A binder for this site on the RNA 2',3'-cyclic phosphodiesterase from Alphaproteobacteria faces a surface crowded with arginines and lysines, interspersed with histidines and aromatic rings. Such a surface offers charge pairing, hydrogen bonding and nonpolar contact, but polar groups that give up their water need well-placed partners in return.

Target sequence: MIRAFLGIDLPHAVRGACLVQQFLLPLPRKLDPETLHLTLVFLGTCPESALKAAHDGFETLREPGFPLSLQGLGLFGKRRPHTAWAGLAPSESLRRLQAKVETIARRAGCPVDARKFAPHVSLGRFSPPGPADTARLERAVAMGAGFRTDPWEVTELTLWRSHLTGKGAQHEVLAHYPLACTPPT

Starting minibinder, 67 residues: MIIKVKQEDVIDAFFDHDEKLFYIELKNSPKSLYFESLEDFLKFAKKHGVEFDQEILEDILEEAKNQ

This is the structural model for those sequences.
């Protein structure tokens, strides 16, 4: 059984922009900037046969590369925030790609759940702080509503294995899937 | 492995949107307990007699259903 997810890694400049936000926000705990990523589909804990079938399906992707940018800041945890994240600018290419890879994963037999795709890049994960610190965090996130990055070209997808440890999840690259070059016009 | 959890040991619980895990944080342990499904999370709570405040449980259920 292998616990895995498919997503998009961040280029160095975008990771640097996230690092600045991690410094500016009063996060009780910051994620390691080297681990920042966008998840497209969480495959769950898969039999190796299902993961192999998903991998074979992902290798058939012929989707073109597309521009993507980070936009805005947010929190998970309505009354008790526990995750701070950067959002994504709206992208039809991202939505279509996510739907396709989710279908590939389900047809491969991966235990993909039915939750809606909520594109985000987590910046910090923490136990919910007390009311004063929560209010300070909420104000800082609201002040960061104008956060955005220059667009970058998404040229590949990455398959990661998630190792659950006593200190949290650790990620190992299993595969890369290049996207097609944009045809000349 | 046998894990004994009492109500008074539970600090908090939440859903991790990245790892798709339900967590229970304990005050006397550096490790959190985690569960891959809502069913397993609820079964563990019932087996060990752990009850959550209605507000915490509502937040977890909302997070697990809404993205």
């Amino acid at each position: 059984m292998i616990r895995a997810f498919l997503g998009i890694d961040l280029p160095h400049a975008v990771r640097g922009a996230c690092l600045v936000q991690q410094f500016l926000l009063p996060l009780p705990r910051k994620l390691d900037p080297e681990t920042l990523h966008l998840t497209l589909v969480f495959l769950g804990t898969c039999p190796e046969s299902a993961l192999k079938a998903a991998h074979d399906g992902f290798e058939t992707l012929r989707e073109p590369g597309f521009p993507l940018s980070l936009q805005g800041l947010g929190l998970f945890g309505k009354r008790r925030p526990h995750t701070a994240w950067a959002g994504l600018a709206p992208s039809e290419s991202l939505r279509r790609l996510q739907a396709k890879v989710e279908t590939i994963a389900r047809r491969a037999g991966c235990p993909v759940d039915a939750r809606k795709f909520a594109p985000h890049v987590s910046l910090g994960r923490f136990s919910p702080p007390g009311p004063a610190d929560t209010a300070r965090l909420e104000r800082a996130v609201a002040m960061g509503a104008g956060f955005r990055t220059d667009p970058w070209e998404v040229t590949e997808l990455t398959l990661w294995r998630s190792h659950l440890t006593g200190k949290g999840a650790q990620h190992e690259v299993l595969a890369h899937y290049p996207l097609a070059c944009t045809p000349p016009t | 492995m046998i894990i004994k959890v009492k109500q008074e040991d539970v600090i908090d619980a939440f859903f991790d949107h990245d790892e798709k895990l339900f967590y229970i944080e304990l005050k006397n342990s550096p490790k959190s307990l985690y569960f891959e499904s809502l069913e397993d999370f609820l079964k563990f709570a019932k087996k060990h007699g752990v009850e959550f405040d209605q507000e915490i449980l509502e937040d977890i259920l909302e997070e697990a259903k809404n993205q």

All structures and effects on binding described here were computed, not measured. Mutations were made only in the binder, and each mutant was compared with the parent sequence, meaning the best design up to that point.

## Mutant 1: D18→Y, E63→G

Together, D18→Y and E63→G gave a large predicted loss. In the parent sequence, binder D18 hydrogen-bonded to target H120 and S122 from a loop and formed a salt bridge with R125, while binder E63, in helix 2, hydrogen-bonded to target H82. The mutant could not be placed reliably on the target. Both carboxylates were removed at once, so their contributions could not be separated.

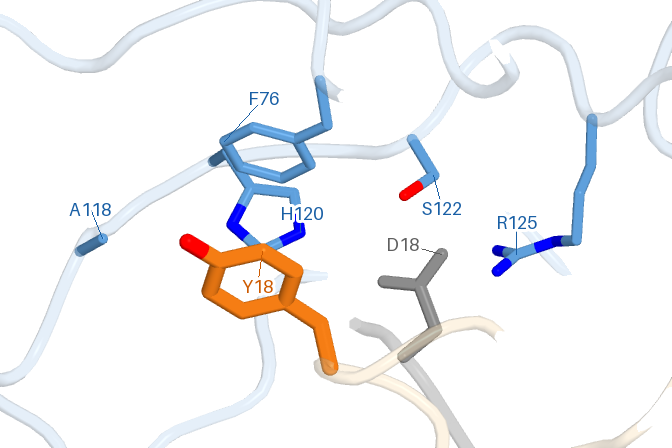
D18→Y with target H120, S122 and R125; in the close-ups, old side chains are gray, new ones orange and target residues blue. The close-ups each come from a single predicted structure, whose polar contacts are dashed; the description keeps to bonds found in a majority of the models.

## Mutant 2: H17→N

The loop mutation H17→N was predicted to be deleterious. Histidine and asparagine both lay against target F76, so the contacts did not explain the result. An imidazole may simply suit this aromatic neighbor better than a small amide.

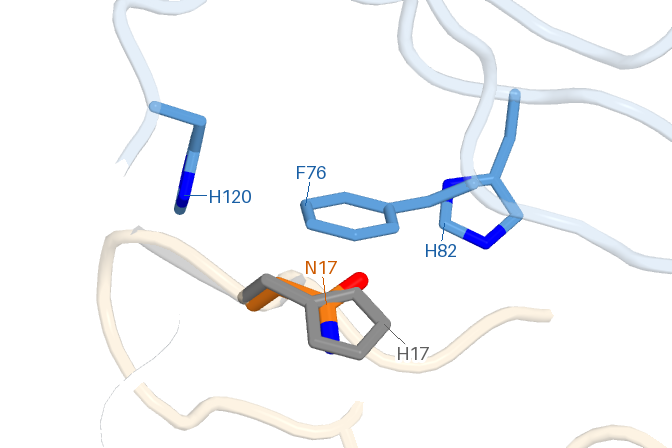
H17→N with target F76, H82 and H120.

## Mutant 3: D12→G

D12→G, in strand 1, was predicted to stabilize the complex. The aspartate had paired with target R80 and rested on P128, whereas glycine only grazed S127. Binder A13 also lost its backbone hydrogen bond to R80, but binder F14 gained contact with target R125, F126 and S127. Removing the side chain may have let the strand settle into a fit worth more than the salt bridge. This mutant became the parent sequence.

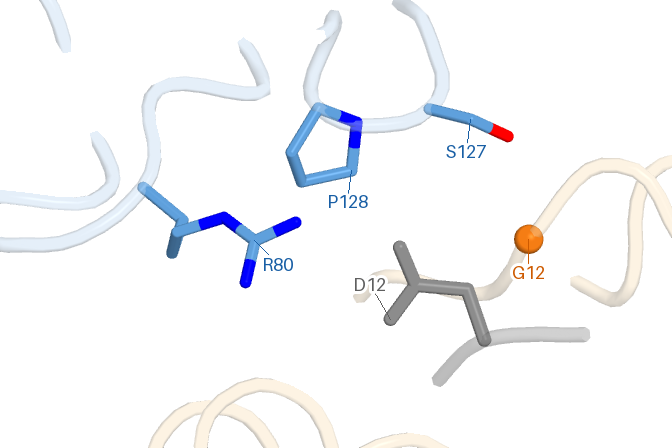
D12→G with target R80, S127 and P128.

## Mutant 4: E19→R, E36→F

The modelled interface deteriorated sharply with E19→R and E36→F. Both loop glutamates had formed salt bridges with target R3; E19 also hydrogen-bonded to target S162 and H171, and E36 to target T45. No dependable binding mode emerged. Replacing the acids around R3 with a cation and a nonpolar ring probably left that arginine uncompensated.

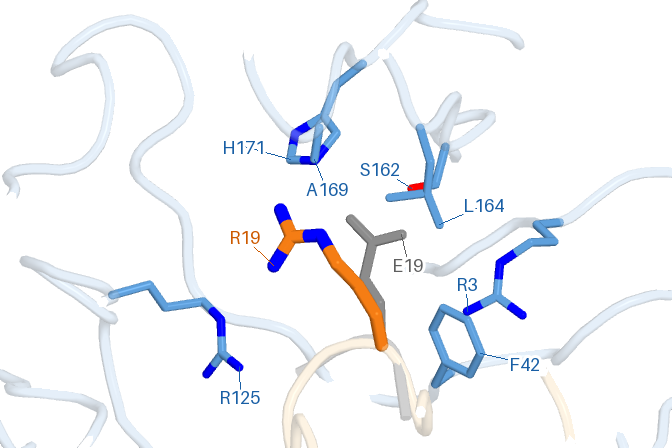
E19→R with target R3, F42, S162 and H171.

## Mutant 5: I11→K, A13→M, E36→W

A large predicted loss followed from I11→K, A13→M and E36→W. Binder I11 and A13, in strand 1, had only skimmed the target loop around S127, while tryptophan could not reproduce the salt bridge from E36 to target R3. The binder's placement was again uncertain. Loss of E36 was a plausible cause shared with mutant 4, although neither mutant isolated it.

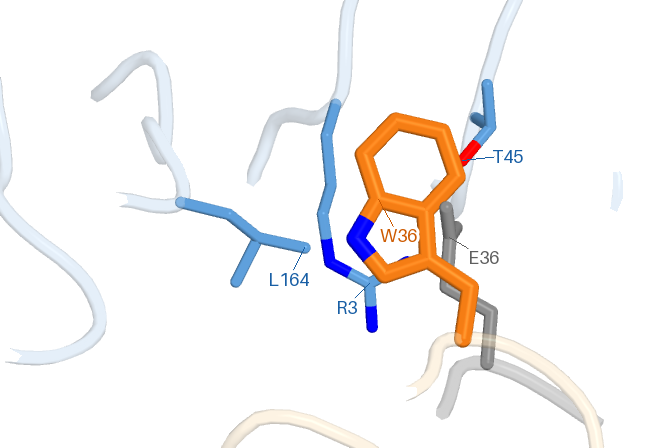
E36→W with target R3, T45 and L164.

## Mutant 6: F14→Y

F14→Y was predicted to be neutral. Like phenylalanine, tyrosine at this strand 1 position lay against target H82, R125 and F126, although contact with S127 lapsed. The ring appeared to do the work, with no evident benefit from the hydroxyl. The parent sequence was retained.

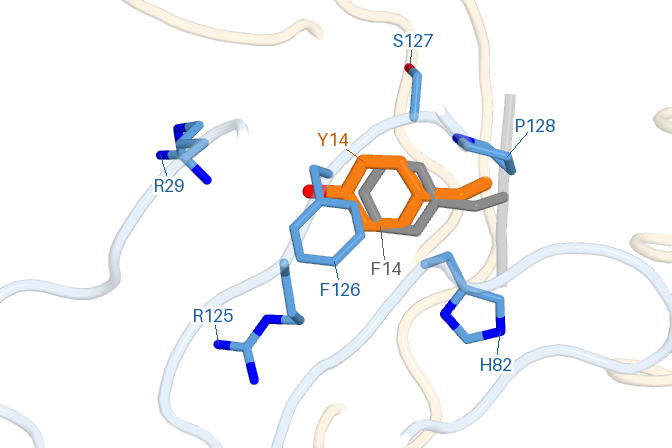
F14→Y with target H82, R125, F126 and S127.

## Mutant 7: E19→I

On its own, E19→I was predicted to destabilize the complex strongly. Isoleucine kept the backbone hydrogen bond to target R3 but lost the salt bridge, the hydrogen bonds to target S162 and H171, and contact with F42. New contacts elsewhere did not compensate. Together with mutant 4, this suggested that the pocket needs a carboxylate to satisfy its charged and polar groups.

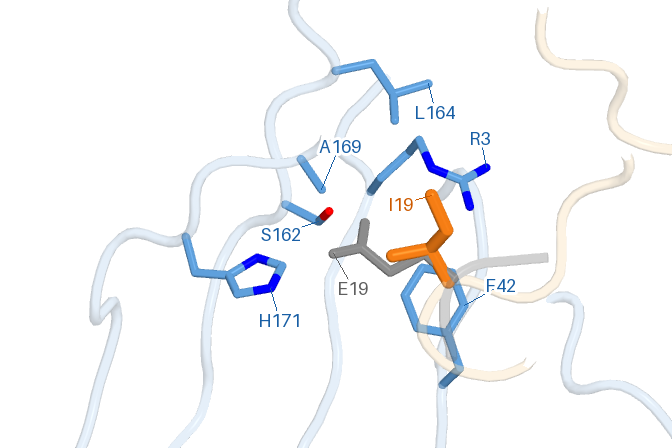
E19→I with target R3, F42, S162 and H171.

## Mutant 8: P30→D, Y34→Q, I56→D

Combining P30→D, Y34→Q and I56→D produced a predicted gain. In helix 2, binder I56 had merely leaned on target R80, whereas aspartate formed a salt bridge with it. Binder loop residue 30 went from grazing target G166 to contacting K167. In strand 3, binder Q34 gave up the tyrosine's packing and hydrogen bond with target L164 and met G168 instead. Placing acids beside basic residues plausibly helped, but no mutation was tested alone. All three were carried forward.

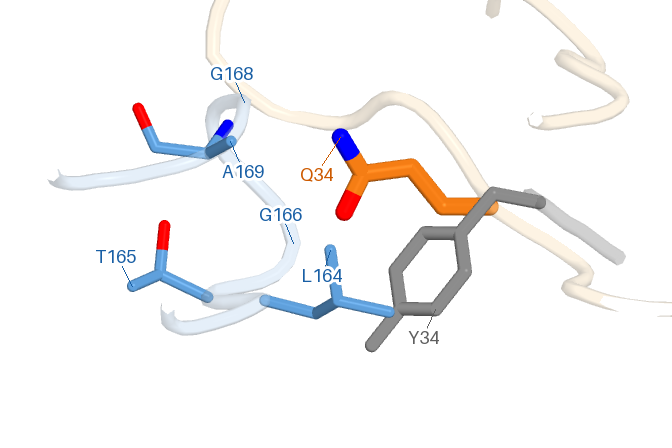
Y34→Q with target L164, T165, G166 and G168.

## Mutant 9: D16→Y, H17→D

D16→Y with H17→D was predicted to destabilize the complex. Tyrosine in strand 1 exchanged the salt bridge to target R125 for a hydrogen bond to S122. Binder H17 had by then been hydrogen-bonding to target R115; aspartate paired with that arginine but sat near the like charge of target D113. Binder D18 and E19 also lost their salt bridges to target R125 and R3, suggesting a disturbance across the loop.

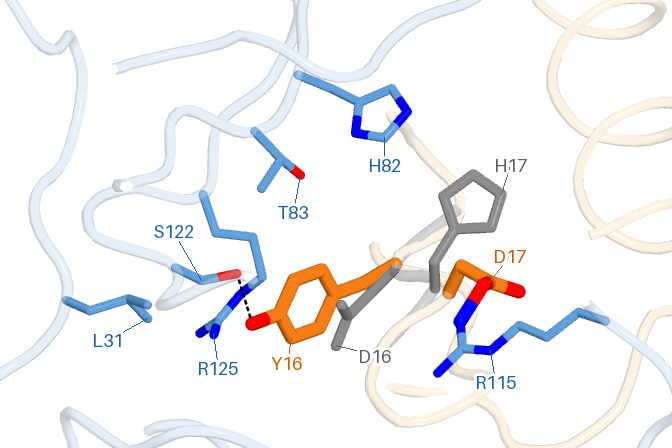
D16→Y and H17→D with target H82, R115, S122 and R125.

## Mutant 10: F14→Y, V50→I

The modelled interface improved with F14→Y and V50→I. Binder Y14 kept the phenylalanine's contacts with target H82 and R125 through S127, and loop position 50 had no persistent target contact before or after. Elsewhere, binder H17 met target F76, binder D53 paired with target R80, and binder D56 reached target P128. Since F14→Y had been neutral earlier, an indirect effect of I50 was possible, but the parent sequence had also changed in between. Both mutations were retained.

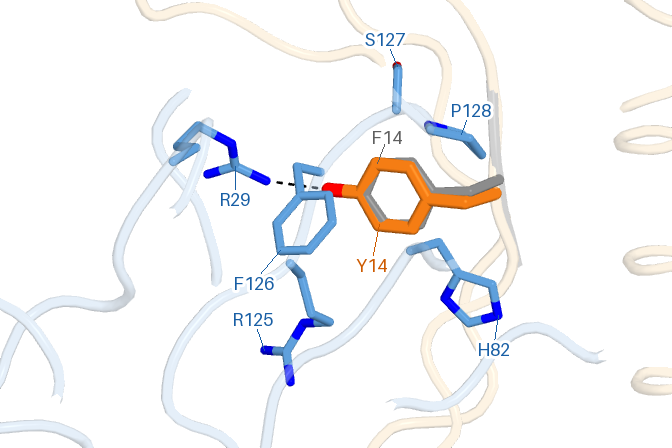
F14→Y with target H82, R125, F126 and S127.

## Mutant 11: Q67→Y

At the binder's C terminus, Q67→Y resulted in a predicted loss. Glutamine had made only glancing contact, whereas tyrosine lay against target D113 and R115 and hydrogen-bonded to the latter. However, binder Y14, H17 and D53 lost their contacts with target S127, F76 and R80, respectively. Accommodating the terminal ring may have cost more elsewhere than it returned locally.

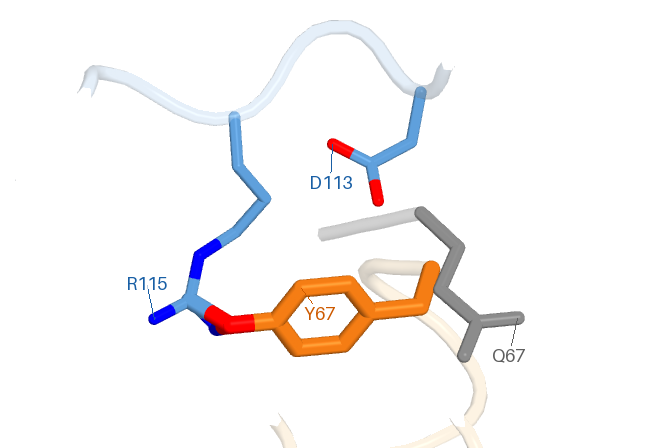
Q67→Y with target D113 and R115.

## Mutant 12: I11→K, K31→E, E63→D

The set I11→K, K31→E and E63→D was predicted to be deleterious. Binder residue 11 remained marginal near target S127, and E31, in strand 3, made fuller contact with target G166. Binder D63 kept the hydrogen bond to target H82 but no longer packed against it, and binder D53 lost its pairing with target R80. The shorter acid was a possible cause, though not an isolated one.

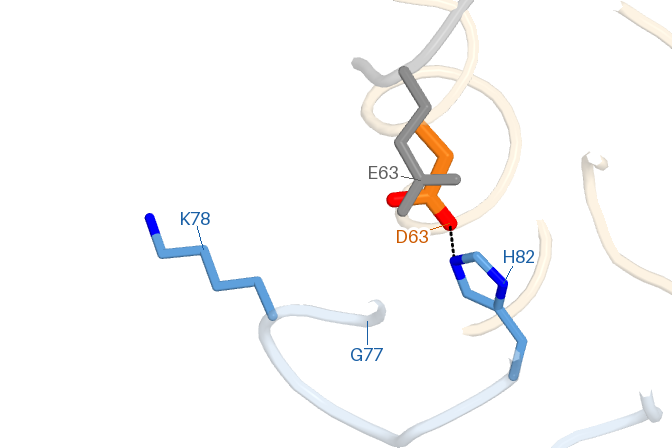
E63→D with target G77, K78 and H82.

## Mutant 13: K31→E

K31→E alone left predicted binding essentially unchanged and was not adopted. Lysine had only brushed target G166, and glutamate brushed G166 and R29 without forming a salt bridge. Negative charge without a close partner apparently offered little, and the loss in mutant 12 more likely involved the other mutations.

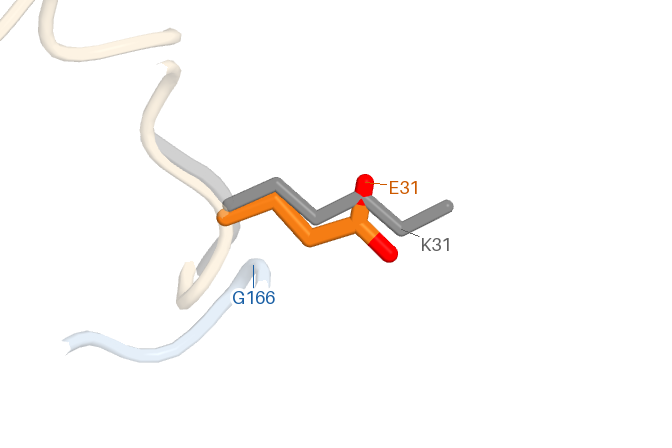
K31→E with target G166.

## Mutant 14: E63→D, Q67→Y

Pairing E63→D with Q67→Y led to a large predicted loss. Binder D63 again hydrogen-bonded to target H82 without packing on it, and binder Y67 scarcely reached target D113. The outcome was worse than with Q67→Y alone, implicating E63→D in this background. The extra methylene of glutamate may let it rest on the histidine while maintaining the hydrogen bond.

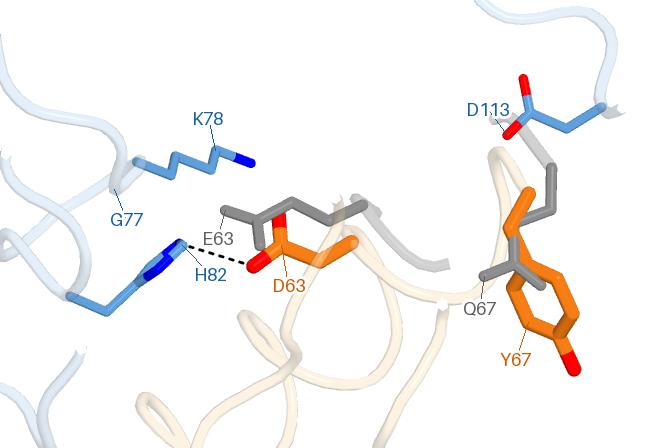
E63→D and Q67→Y with target K78, H82 and D113.

## Mutant 15: D18→E, Y23→W, D53→Y

D18→E, Y23→W and D53→Y were together predicted to be strongly deleterious. Binder E18 preserved the polar contacts with target H120, S122 and R125 and added a hydrogen bond to T39. Binder W23, in strand 2, made fuller contact with target G168, but tyrosine at loop position 53 abolished the salt bridge to target R80. Helix 2 also lost contacts with target R79, R80 and P128. Either the missing charge or the added bulk could have been responsible.

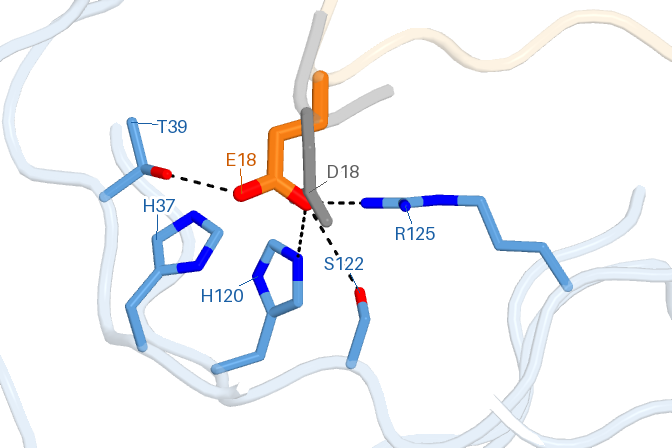
D18→E with target T39, H120, S122 and R125.

## Mutant 16: F15→M, E55→L

With F15→M and E55→L, the modelled interface deteriorated. In strand 1, the marginal F15 gave way to a methionine whose backbone hydrogen-bonded to target H82. In helix 2, leucine lay on target R79 and R80 as glutamate had, but without a complementary charge. Binder G12 lost its backbone hydrogen bond to target S127, and binder E25 its salt bridge to target R29. The contacts did not single out either mutation.

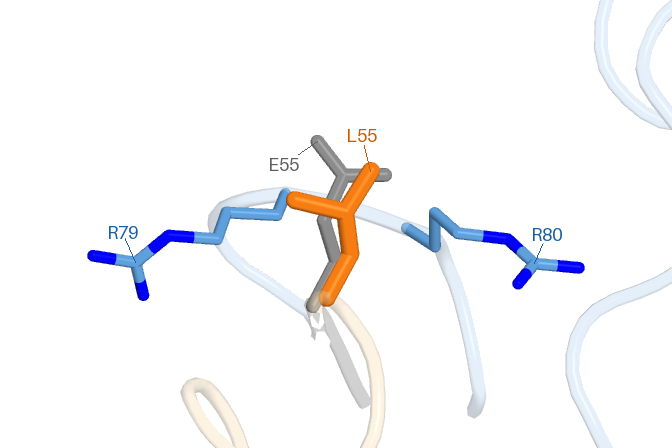
E55→L with target R79 and R80.

## Mutant 17: I11→A, E58→R, E63→Y

Introducing I11→A, E58→R and E63→Y was predicted to destabilize the complex severely. Binder A11 remained peripheral. In helix 2, binder R58 replaced a salt bridge to target R79 with a like-charge approach, and neighboring D59 also lost contacts with that arginine. Binder Y63 left target H82 to hydrogen-bond with D113 and R115. Repulsion and the loss of the histidine contact probably both contributed.

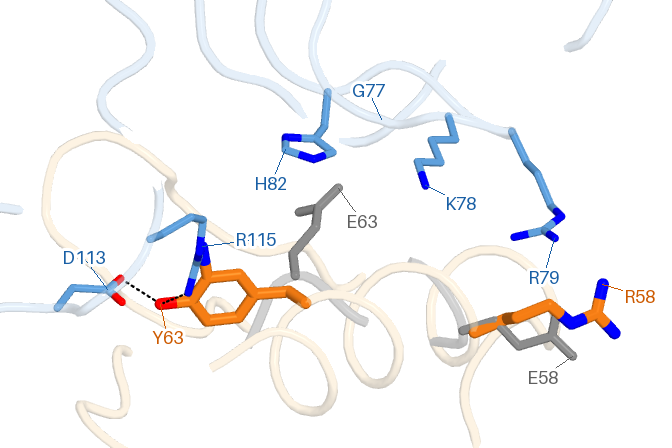
E63→Y and E58→R with target R79, H82, D113 and R115.

## Mutant 18: H17→P, N66→K

H17→P combined with N66→K gave a predicted loss. Proline, which has no backbone NH, lost the histidine's hydrogen bonds to target R115 and its contact with F76. In helix 2, binder N66 had rested on R115, whereas lysine hardly reached it, perhaps because of their like charges. The result agreed with the earlier replacements of H17 but did not isolate that position.

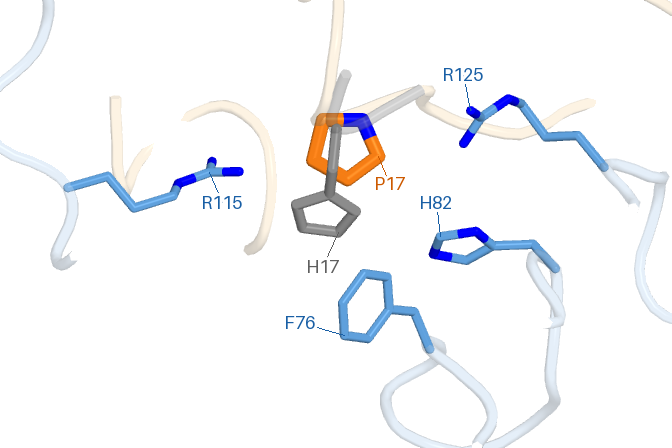
H17→P with target F76, H82, R115 and R125.

## Final design and site preferences

The best design overall was mutant 10, carrying D12→G, F14→Y, P30→D, Y34→Q, V50→I and I56→D. Its interface was modelled with confidence and represented a large predicted gain over the starting design.

Final sequence: MIIKVKQEDVIGAYFDHDEKLFYIELKNSDKSLQFESLEDFLKFAKKHGIEFDQEDLEDILEEAKNQ

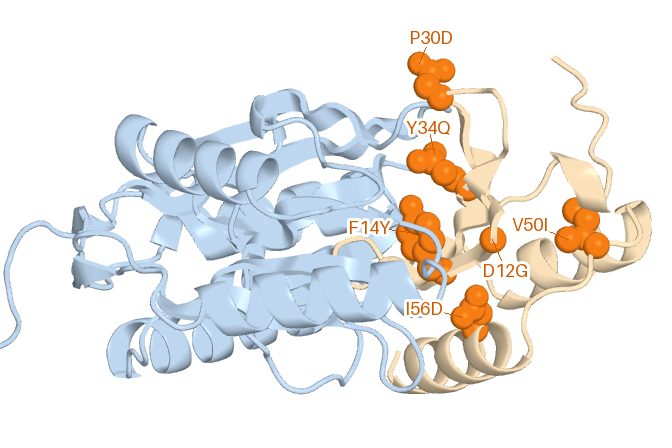
The whole final complex, with the target pale blue, the binder pale orange and side chains that differ from the start as orange spheres.

The predictions favored carboxylates with specific partners. The clearest case was binder E19, facing target R3, S162 and H171. Evidence from combined mutations also supported binder E36 at target R3, binder D16 and D18 at target R125, and glutamate rather than aspartate at position 63 against target H82. Acids at binder positions 53, 55, 56, 58, 59 and 62 lined target R79 and R80, and binder D30 paired with target K167.

Shape mattered alongside charge. The models favored glycine over aspartate at binder position 12 and histidine at 17, near target F76 and R115. Either phenylalanine or tyrosine suited position 14, against target H82, R125 and F126. The predictions argued against removing the acids around target R3, placing cations beside target arginines, and adding tyrosine at the binder's C terminus. An extra acid without a partner, as at position 31, brought no predicted benefit.